# Nucleoside 2-deoxyribosyltransferase and a nanobody: the interface, side chain by side chain

Target, nucleoside 2-deoxyribosyltransferase (possibly one domain of it): MTARIYLAGPEVFLPDARRLGEAKRALCGAHGMVGVFPLDGEIDLGGLSPRAQGRAIYQADVAMMRRCDLIIANLTPFRGPSADVGTTFELGFMTALGKPALAYSNCARNFTDRLSAADPRGAHRRADGQLADGNGLAIEEFDMFDNLMLHGALGEGDLFLHQAAAGEDYTDLTAFETCVKAARRLFP

Starting binder, a nanobody: QVQLVESGGGLVQAGGSLRLSCAASGNFSRLNPMGWYRQTPGSQRELVATIWYVNGRFAGNTNYVDSVKGRFTISGDNAKNTVYLQMSSLKPEDTAVYYCNLVKYGKSISDSDEYWGQGTQVTVSS

Co-folded model of the target and the binder:
């Protein structure tokens, strides 16, 4: 009956992860939907090795995704110029299940520009015309917000770009609420 | 800029019930988690229950400390901007000053102001 939204993003790694998850769930509830934040599930990790703990968390997150109707992914760059790798996996998982996917980023700058800015030596053209960084690594020029596999997984109008103020990259919920409103229109 | 006024405290026998009210006024934001805390002398304030006030309405998620779960219920009245704590099956260990709290978030949850009421005494006698 009520749509369940899997809330993917790097927020789980932040000091205020629990408070962020509660705020996101509250915004979902205000729009008549149920937010599922990965920290919601209780997993008995007692007596498990670190690797077994990781596997148990993985299985719990997969079970949560299978019980959700859609994903909203926070693709704000995390620990580098690209989105969080766990979040990108979760986006791919949900889209492979045929479930709707919405995403946002609090960094409006596109991928080419982020890769170019990541190397203080800047970007330059190789003799073959390929844009490359200071190590000679190719820089994508597809006019996309991130790696083509992430942008290409999202339908037209399913990605919301916002530029957060410095220091608010993961705590600004403006674009997230835009995603929630879009999700509401998909699940009336 | 936000004011919180608690009421409903008092003396009650163990096993009894009491309803606390917290009337909120002032300039709210989009996201305003509200809650009840309690404090005994010499201790830090302890969270009792929370409820979220979102876009001018009390929204879904509530949380309770384990010691009150099943006995206390937090709720809100949108028309009055008032949060209630319905306390049932009261025990002497529930004796405390109860404080209403509101956090006013900006666009980012890192941007916040915190407000407290004056407190209301709840005393549970055996």

## The site and the starting contacts

The target is an enzyme that moves deoxyribose from one nucleobase to another. Every structure and every outcome below was computed by a prediction model; none has been tested in the laboratory. Residues are counted straight along each chain, not by an antibody numbering scheme.

The nanobody sat against two neighboring parts of the target. One was a helical stretch from Arg19 to His31, whose exposed face mixes small alanines (Ala23, Ala26, Ala30) with charged residues (Arg19, Glu22, Arg25). The other was a loop from Glu168 to Asp172 that runs into a helix carrying Leu173, Thr174 and Glu177.

All three of the binder's variable loops took part. In CDR1, Arg30 formed a salt bridge with the target's Glu177, and Leu31 rested against Leu27. In CDR2, Trp52 covered Glu22, Ala23 and Ala26, Val54 lay on Ala26 and Ala30, and Asn55 hydrogen-bonded to Glu177. Next to them, the framework residue Asn63 hydrogen-bonded to Glu22. In CDR3, Tyr105 lay against Arg19, while Lys107, Ser108 and Ile109 followed the loop around Thr171. Each candidate below was a replacement made in the running best at that point, and was judged against it.

## CDR2 over the alanine face

The first candidate was A59F, near the end of CDR2. It is expected to reduce affinity, so the starting design remained the running best. The binder's Ala59 had only grazed the target's Ala26 and Ala30, and the model could not place Phe59 with confidence. A likely reason is size: a large aromatic ring may not fit where a single methyl group had sat.

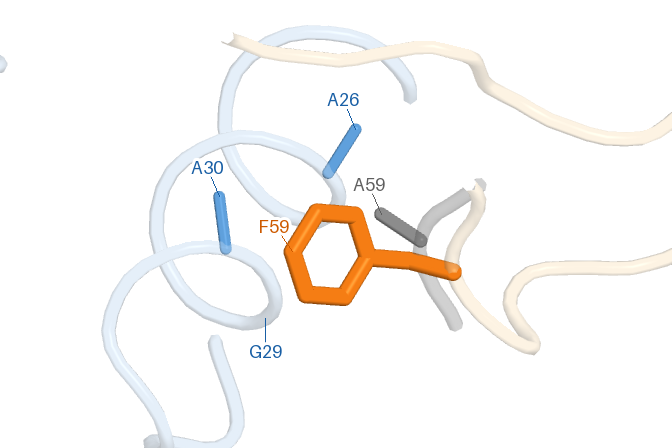
Close-up of A59F, with the old side chain in gray, the new one in orange and the target's Ala26, Gly29 and Ala30 in blue. Throughout, dashed lines are the polar contacts of just the one model drawn; the description keeps to bonds found in a majority of the models.

A59L put a branched aliphatic side chain at the same position. Predicted binding was again weaker, and the replacement was not kept. Ala59's light contact with the target's Ala26 and Ala30 gave way to a leucine whose position the model left uncertain. Leucine is smaller than phenylalanine but still much bulkier than alanine, so lack of room remains a reasonable inference.

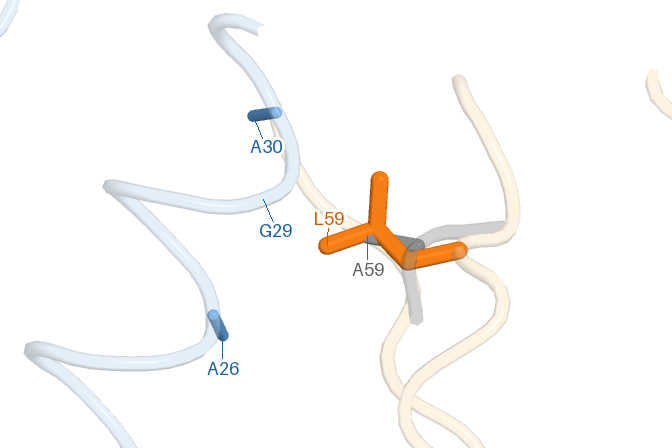
Close-up of A59L, with the target's Ala26, Gly29 and Ala30 drawn.

V54D replaced a nonpolar CDR2 side chain with a negatively charged one. It is expected to hurt binding badly, and the running best stood. Val54 of the binder had lain against the target's Ala26 and Ala30, two small nonpolar surfaces. The model gave no trustworthy placement for Asp54. The probable cause is that a charged group gains nothing from alanine side chains and pays a cost for losing water.

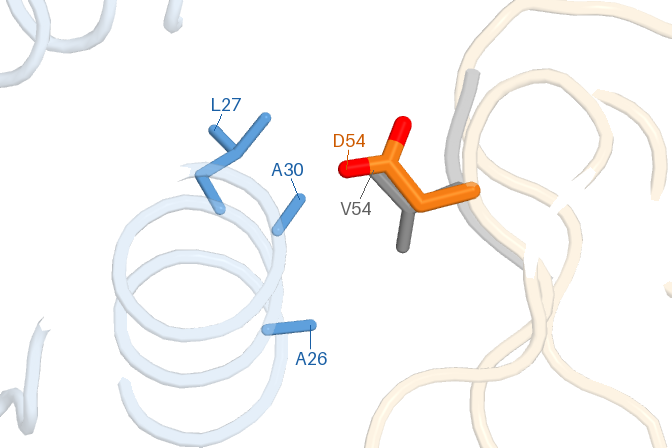
Close-up of V54D, laid onto the earlier design's pose, with the target's Ala26, Leu27 and Ala30 drawn.

## The tip of CDR3 and the CDR2 tryptophan

S108Y changed a small residue in the middle of CDR3 to a large aromatic one. Predicted binding was much weaker, and the candidate was set aside. Ser108 of the binder had touched the target's Glu168 and Thr171, and its side chain had hydrogen-bonded to both the backbone and the side chain of Thr171. Tyr108 had no reliable placement. Tyrosine also carries a hydroxyl, so polarity alone does not account for the loss; its bulk is the likelier problem.

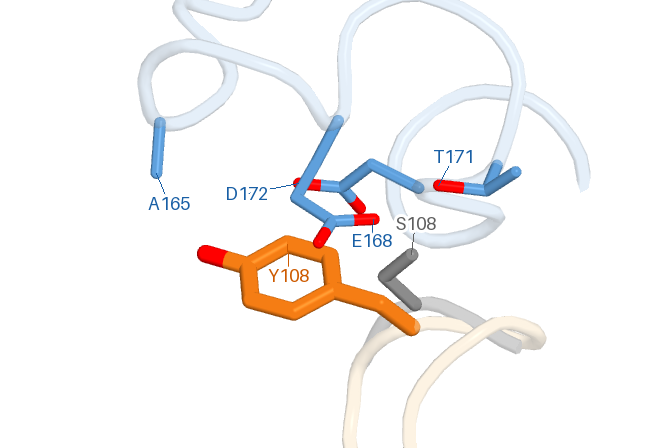
Close-up of S108Y, with the target's Ala165, Glu168, Thr171 and Asp172 drawn.

S108K tried a long, positively charged side chain at that position. It is expected to reduce affinity, and the starting design was retained. The serine's contacts with the target's Glu168 and Thr171 were replaced by a lysine that the model could not position with confidence. A positive charge might have been thought to suit the nearby acidic residues, but any such benefit was evidently not enough, perhaps because the side chain is too long for the space.

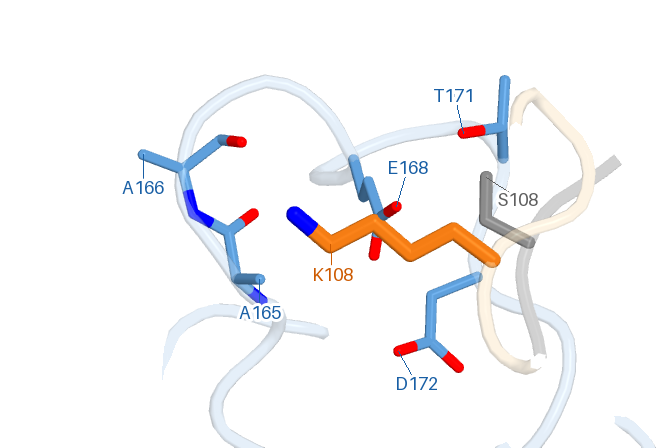
Close-up of S108K, laid onto the earlier design's pose, with the target's Ala165, Ala166, Glu168, Thr171 and Asp172 drawn.

W52S cut the large CDR2 aromatic down to a small polar residue. The predicted loss of affinity was large, and the replacement was dropped. Trp52 of the binder had spread over the target's Glu22, Ala23 and Ala26, and no confident position emerged for Ser52. Serine is simply too small to cover that much surface, which probably explains most of the loss.

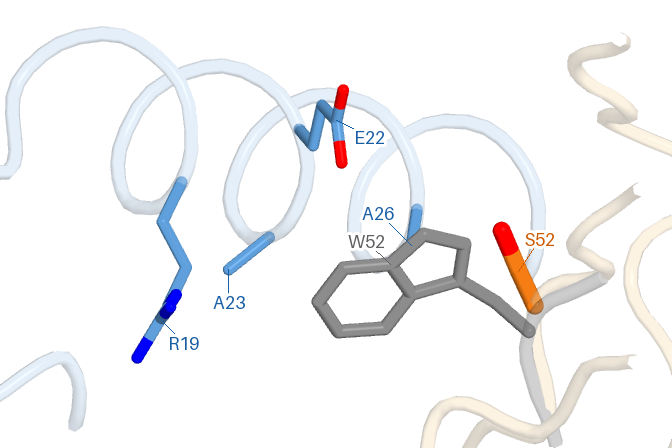
Close-up of W52S, laid onto the earlier design's pose, with the target's Arg19, Glu22, Ala23 and Ala26 drawn.

I109T exchanged a nonpolar CDR3 side chain for a smaller, more polar one. Predicted binding was weaker, and the running best did not change. Ile109 of the binder had nestled against the target's Arg19, Leu20 and Thr171, while its backbone paired with the backbone of Thr171. The placement of Thr109 was uncertain. Threonine offers less nonpolar surface to Leu20, a plausible source of the loss.

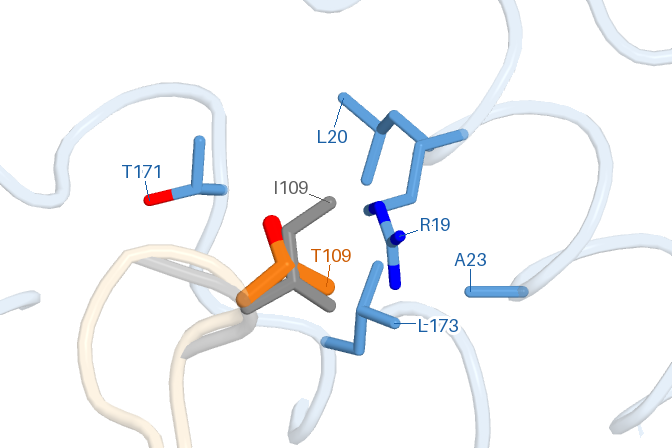
Close-up of I109T, with the target's Arg19, Leu20, Ala23, Thr171 and Leu173 drawn.

S108L brought a nonpolar side chain to the middle of CDR3. It is expected to hurt affinity severely, and it was not carried forward. Leucine cannot make the side-chain hydrogen bonds that the binder's Ser108 had made to the target's Thr171, and it is larger as well. The model found no dependable position for it, so the two effects cannot be separated here.

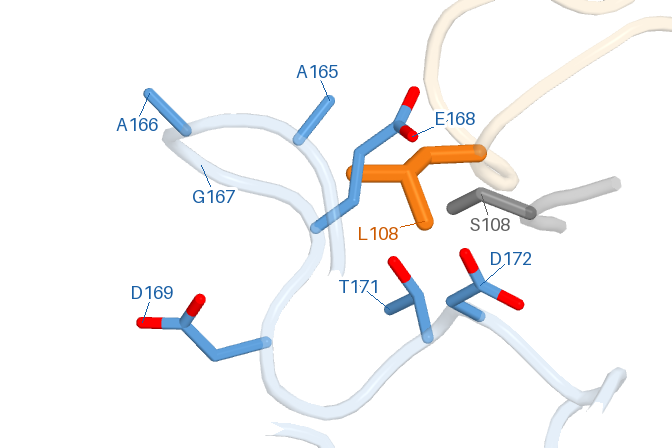
Close-up of S108L, laid onto the earlier design's pose, with the target's Ala165, Ala166, Gly167, Glu168, Asp169, Thr171 and Asp172 drawn.

## CDR1 between Arg19 and Glu177

P33L replaced a proline in CDR1 with leucine. Predicted binding was much stronger, and this candidate became the running best. Pro33 of the binder had made no lasting contact with the target, whereas Leu33 lay against Arg19. The binder's Trp52 also gained contact with Arg19, in addition to its place on the alanine face. The likely benefit is extra nonpolar contact along the arginine's side chain, now covered from two sides of the binder.

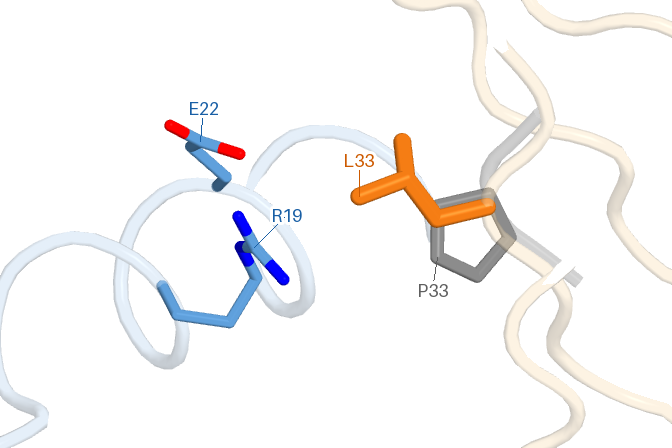
Close-up of P33L, with the target's Arg19 and Glu22 drawn.

R30K, made on the design now carrying Leu33, swapped one positively charged CDR1 residue for another. It is expected to reduce affinity sharply, and the Leu33 design was kept. Arg30 of the binder had held a salt bridge with the target's Glu177; Lys30 had no confident placement. Since the charge was preserved, charge alone was not enough. Arginine's larger charged group may suit this glutamate better, though the contacts do not prove it.

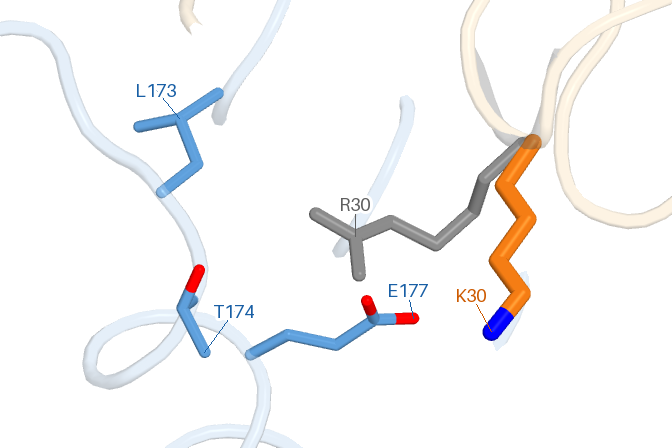
Close-up of R30K, laid onto the earlier design's pose, with the target's Leu173, Thr174 and Glu177 drawn.

## CDR3 against the Thr171 loop

I109H put a polar aromatic ring in place of the CDR3 isoleucine. Predicted binding fell a long way, and the replacement was rejected. The binder's Ile109 had been in contact with the target's Arg19, Leu20 and Thr171, with its backbone paired to that of Thr171. His109 could not be placed reliably. Histidine is a poorer match than isoleucine for a nonpolar neighbor such as Leu20, which may explain the drop.

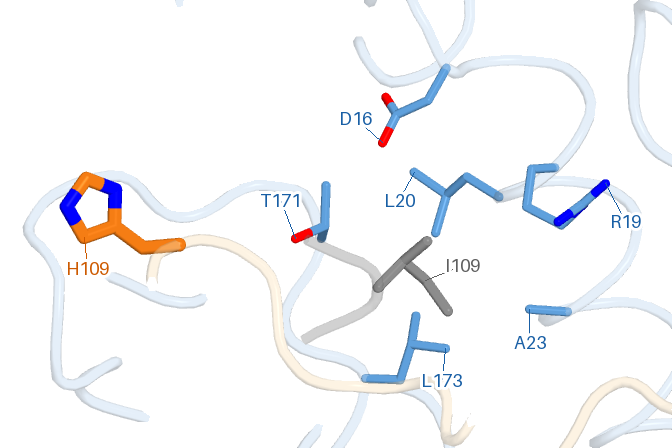
Close-up of I109H, laid onto the earlier design's pose, with the target's Asp16, Arg19, Leu20, Ala23, Thr171 and Leu173 drawn.

S108D introduced a negative charge in the middle of CDR3. The prediction was of much weaker binding, and the running best held. Here the new side chain was placed: Asp108 touched the target's Glu168 and Thr171 and hydrogen-bonded to Thr171, where Ser108 had rested on Thr171 and Asp172. The hydrogen bond did not rescue the candidate. The probable fault is repulsion, because Asp108 sat close to the negatively charged Glu168.

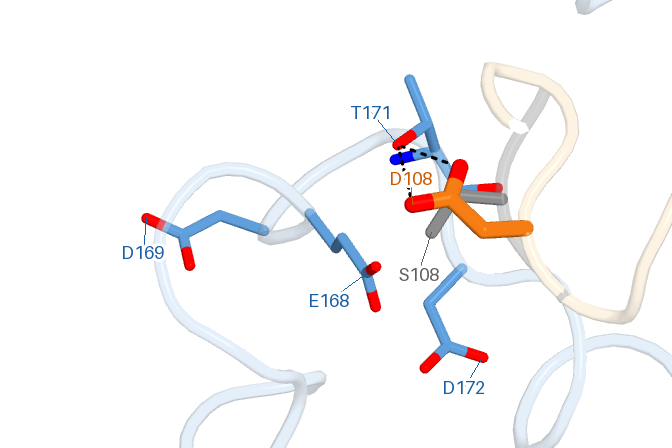
Close-up of S108D, with the target's Glu168, Asp169, Thr171 and Asp172 drawn.

## CDR2 from Glu177 to Arg19

N55Y changed a small polar CDR2 residue to a large aromatic one with a hydroxyl. It is expected to enhance affinity, and it became the running best, joining Leu33. Asn55 of the binder had hydrogen-bonded to the target's Glu177, and Tyr55 did the same. The listed contacts therefore do not explain the gain. The larger aromatic surface may contribute, but that is only a guess.

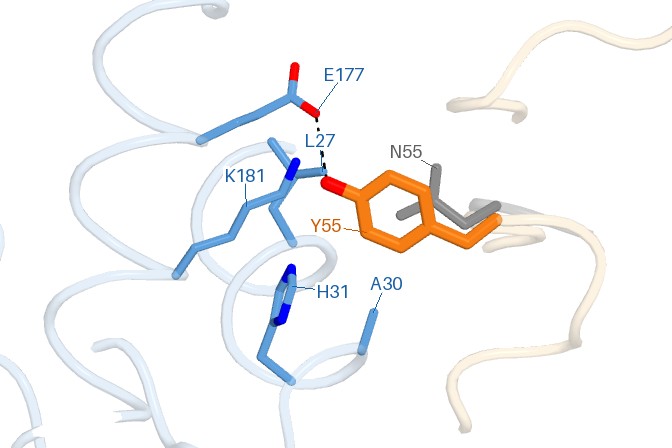
Close-up of N55Y, with the target's Leu27, Ala30, His31, Glu177 and Lys181 drawn.

V54I, made on the design with Leu33 and Tyr55, lengthened a nonpolar CDR2 side chain by one carbon. Predicted binding was weaker, and the candidate was not kept. Val54 of the binder had rested on the target's Ala30; Ile54 reached both Ala26 and Ala30. More contact did not bring a better result, and the contacts do not say why. Slight crowding is possible.

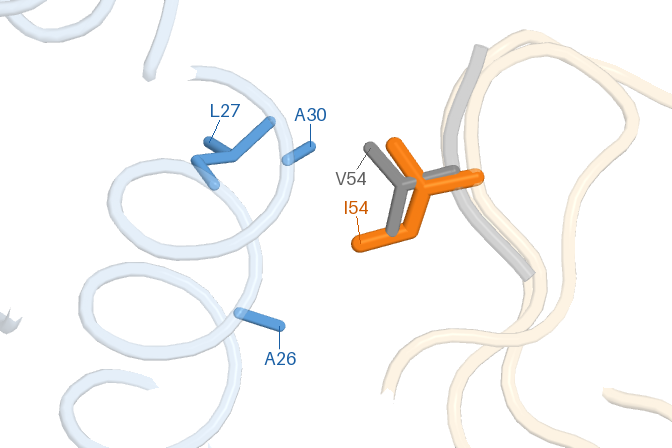
Close-up of V54I, with the target's Ala26, Leu27 and Ala30 drawn.

W52V replaced the CDR2 tryptophan with a small nonpolar residue. A large loss of affinity is expected, and the running best was unchanged. Trp52 of the binder had by now covered the target's Arg19, Glu22, Ala23 and Ala26, while Val52 had no confident position. Valine keeps the nonpolar character but not the breadth, so the size of the aromatic side chain appears to matter.

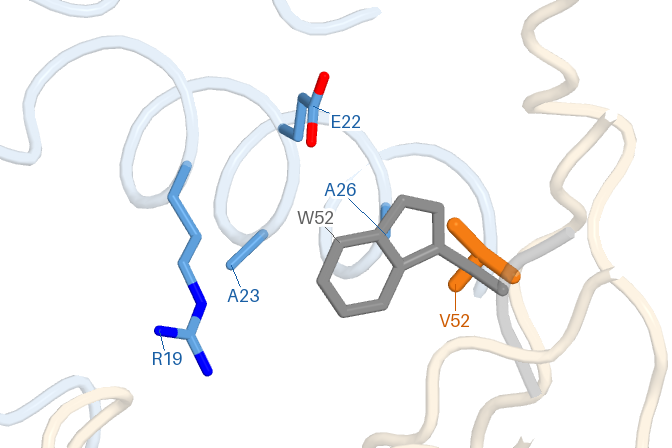
Close-up of W52V, with the target's Arg19, Glu22, Ala23 and Ala26 drawn.

## The two flanks of CDR3

Y105F removed one hydroxyl from an aromatic residue early in CDR3. It is expected to weaken binding, and the running best stayed in place. Tyr105 of the binder had hydrogen-bonded to the target's Arg19; Phe105 still lay against Arg19 but could not make that bond. Losing the hydrogen bond is the simplest explanation, since the ring itself was retained.

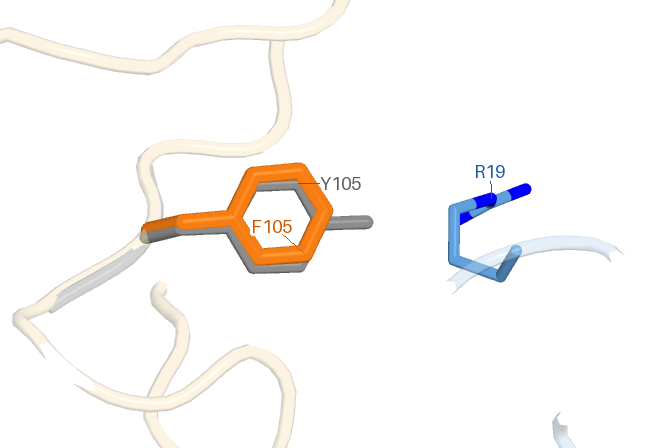
Close-up of Y105F, with the target's Arg19 drawn.

S110N enlarged a small polar residue just after Ile109. Predicted affinity was essentially unchanged, and the replacement was not adopted. Ser110 of the binder had made only slight contact with the target's Glu168 and Thr171, whereas Asn110 settled against Thr171. Meanwhile the neighboring Ile109 lost its contact with Leu173. One gain and one loss may have roughly canceled out.

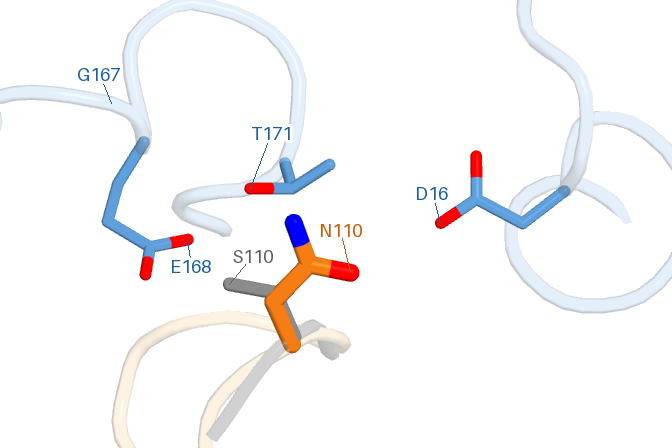
Close-up of S110N, with the target's Asp16, Gly167, Glu168 and Thr171 drawn.

## The design that came out best

The overall best was the starting nanobody with P33L + N55Y, and its predicted binding was much stronger than the starting design's. The model was confident in its interface.

Best design: QVQLVESGGGLVQAGGSLRLSCAASGNFSRLNLMGWYRQTPGSQRELVATIWYVYGRFAGNTNYVDSVKGRFTISGDNAKNTVYLQMSSLKPEDTAVYYCNLVKYGKSISDSDEYWGQGTQVTVSS

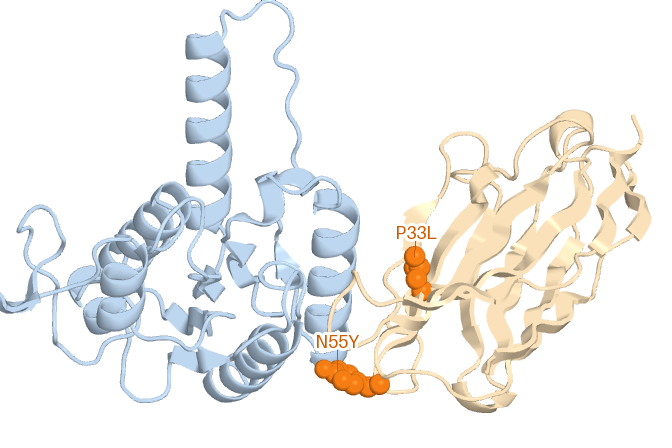
The whole final complex, with the target in pale blue, the binder in pale orange and the side chains that differ from the start shown as orange spheres.

## What this target wants from a binder

The predictions favor a broad, mostly nonpolar cover over the target's Arg19 to Ala30 face, anchored at Glu177 and around Thr171. Position 52 needs a large aromatic side chain: tryptophan served well, while serine and valine both lost heavily. Leucine at position 33 adds contact with Arg19, and the tyrosine at 105 is worth keeping for its hydrogen bond to the same residue.

Near the alanines, modest nonpolar side chains are favored. Valine at 54 did better than either isoleucine or aspartate, and alanine at 59 better than phenylalanine or leucine. Bulk at 59 and negative charge at 54 are best avoided.

At Glu177, arginine at position 30 is favored, and lysine was not an adequate substitute. Tyrosine at 55 is preferred to asparagine, although the reason remains open.

Around Thr171, position 108 wants a small side chain that can hydrogen-bond. Tyrosine, lysine, leucine and aspartate all scored worse than serine, and a negative charge there also sits near Glu168. Position 109 favors isoleucine over the more polar threonine and histidine. Position 110 accepted asparagine without clear benefit or harm, so it may be a freer place to explore. Leu31 and Lys107 also touch the target, but neither was varied, so their importance is unknown.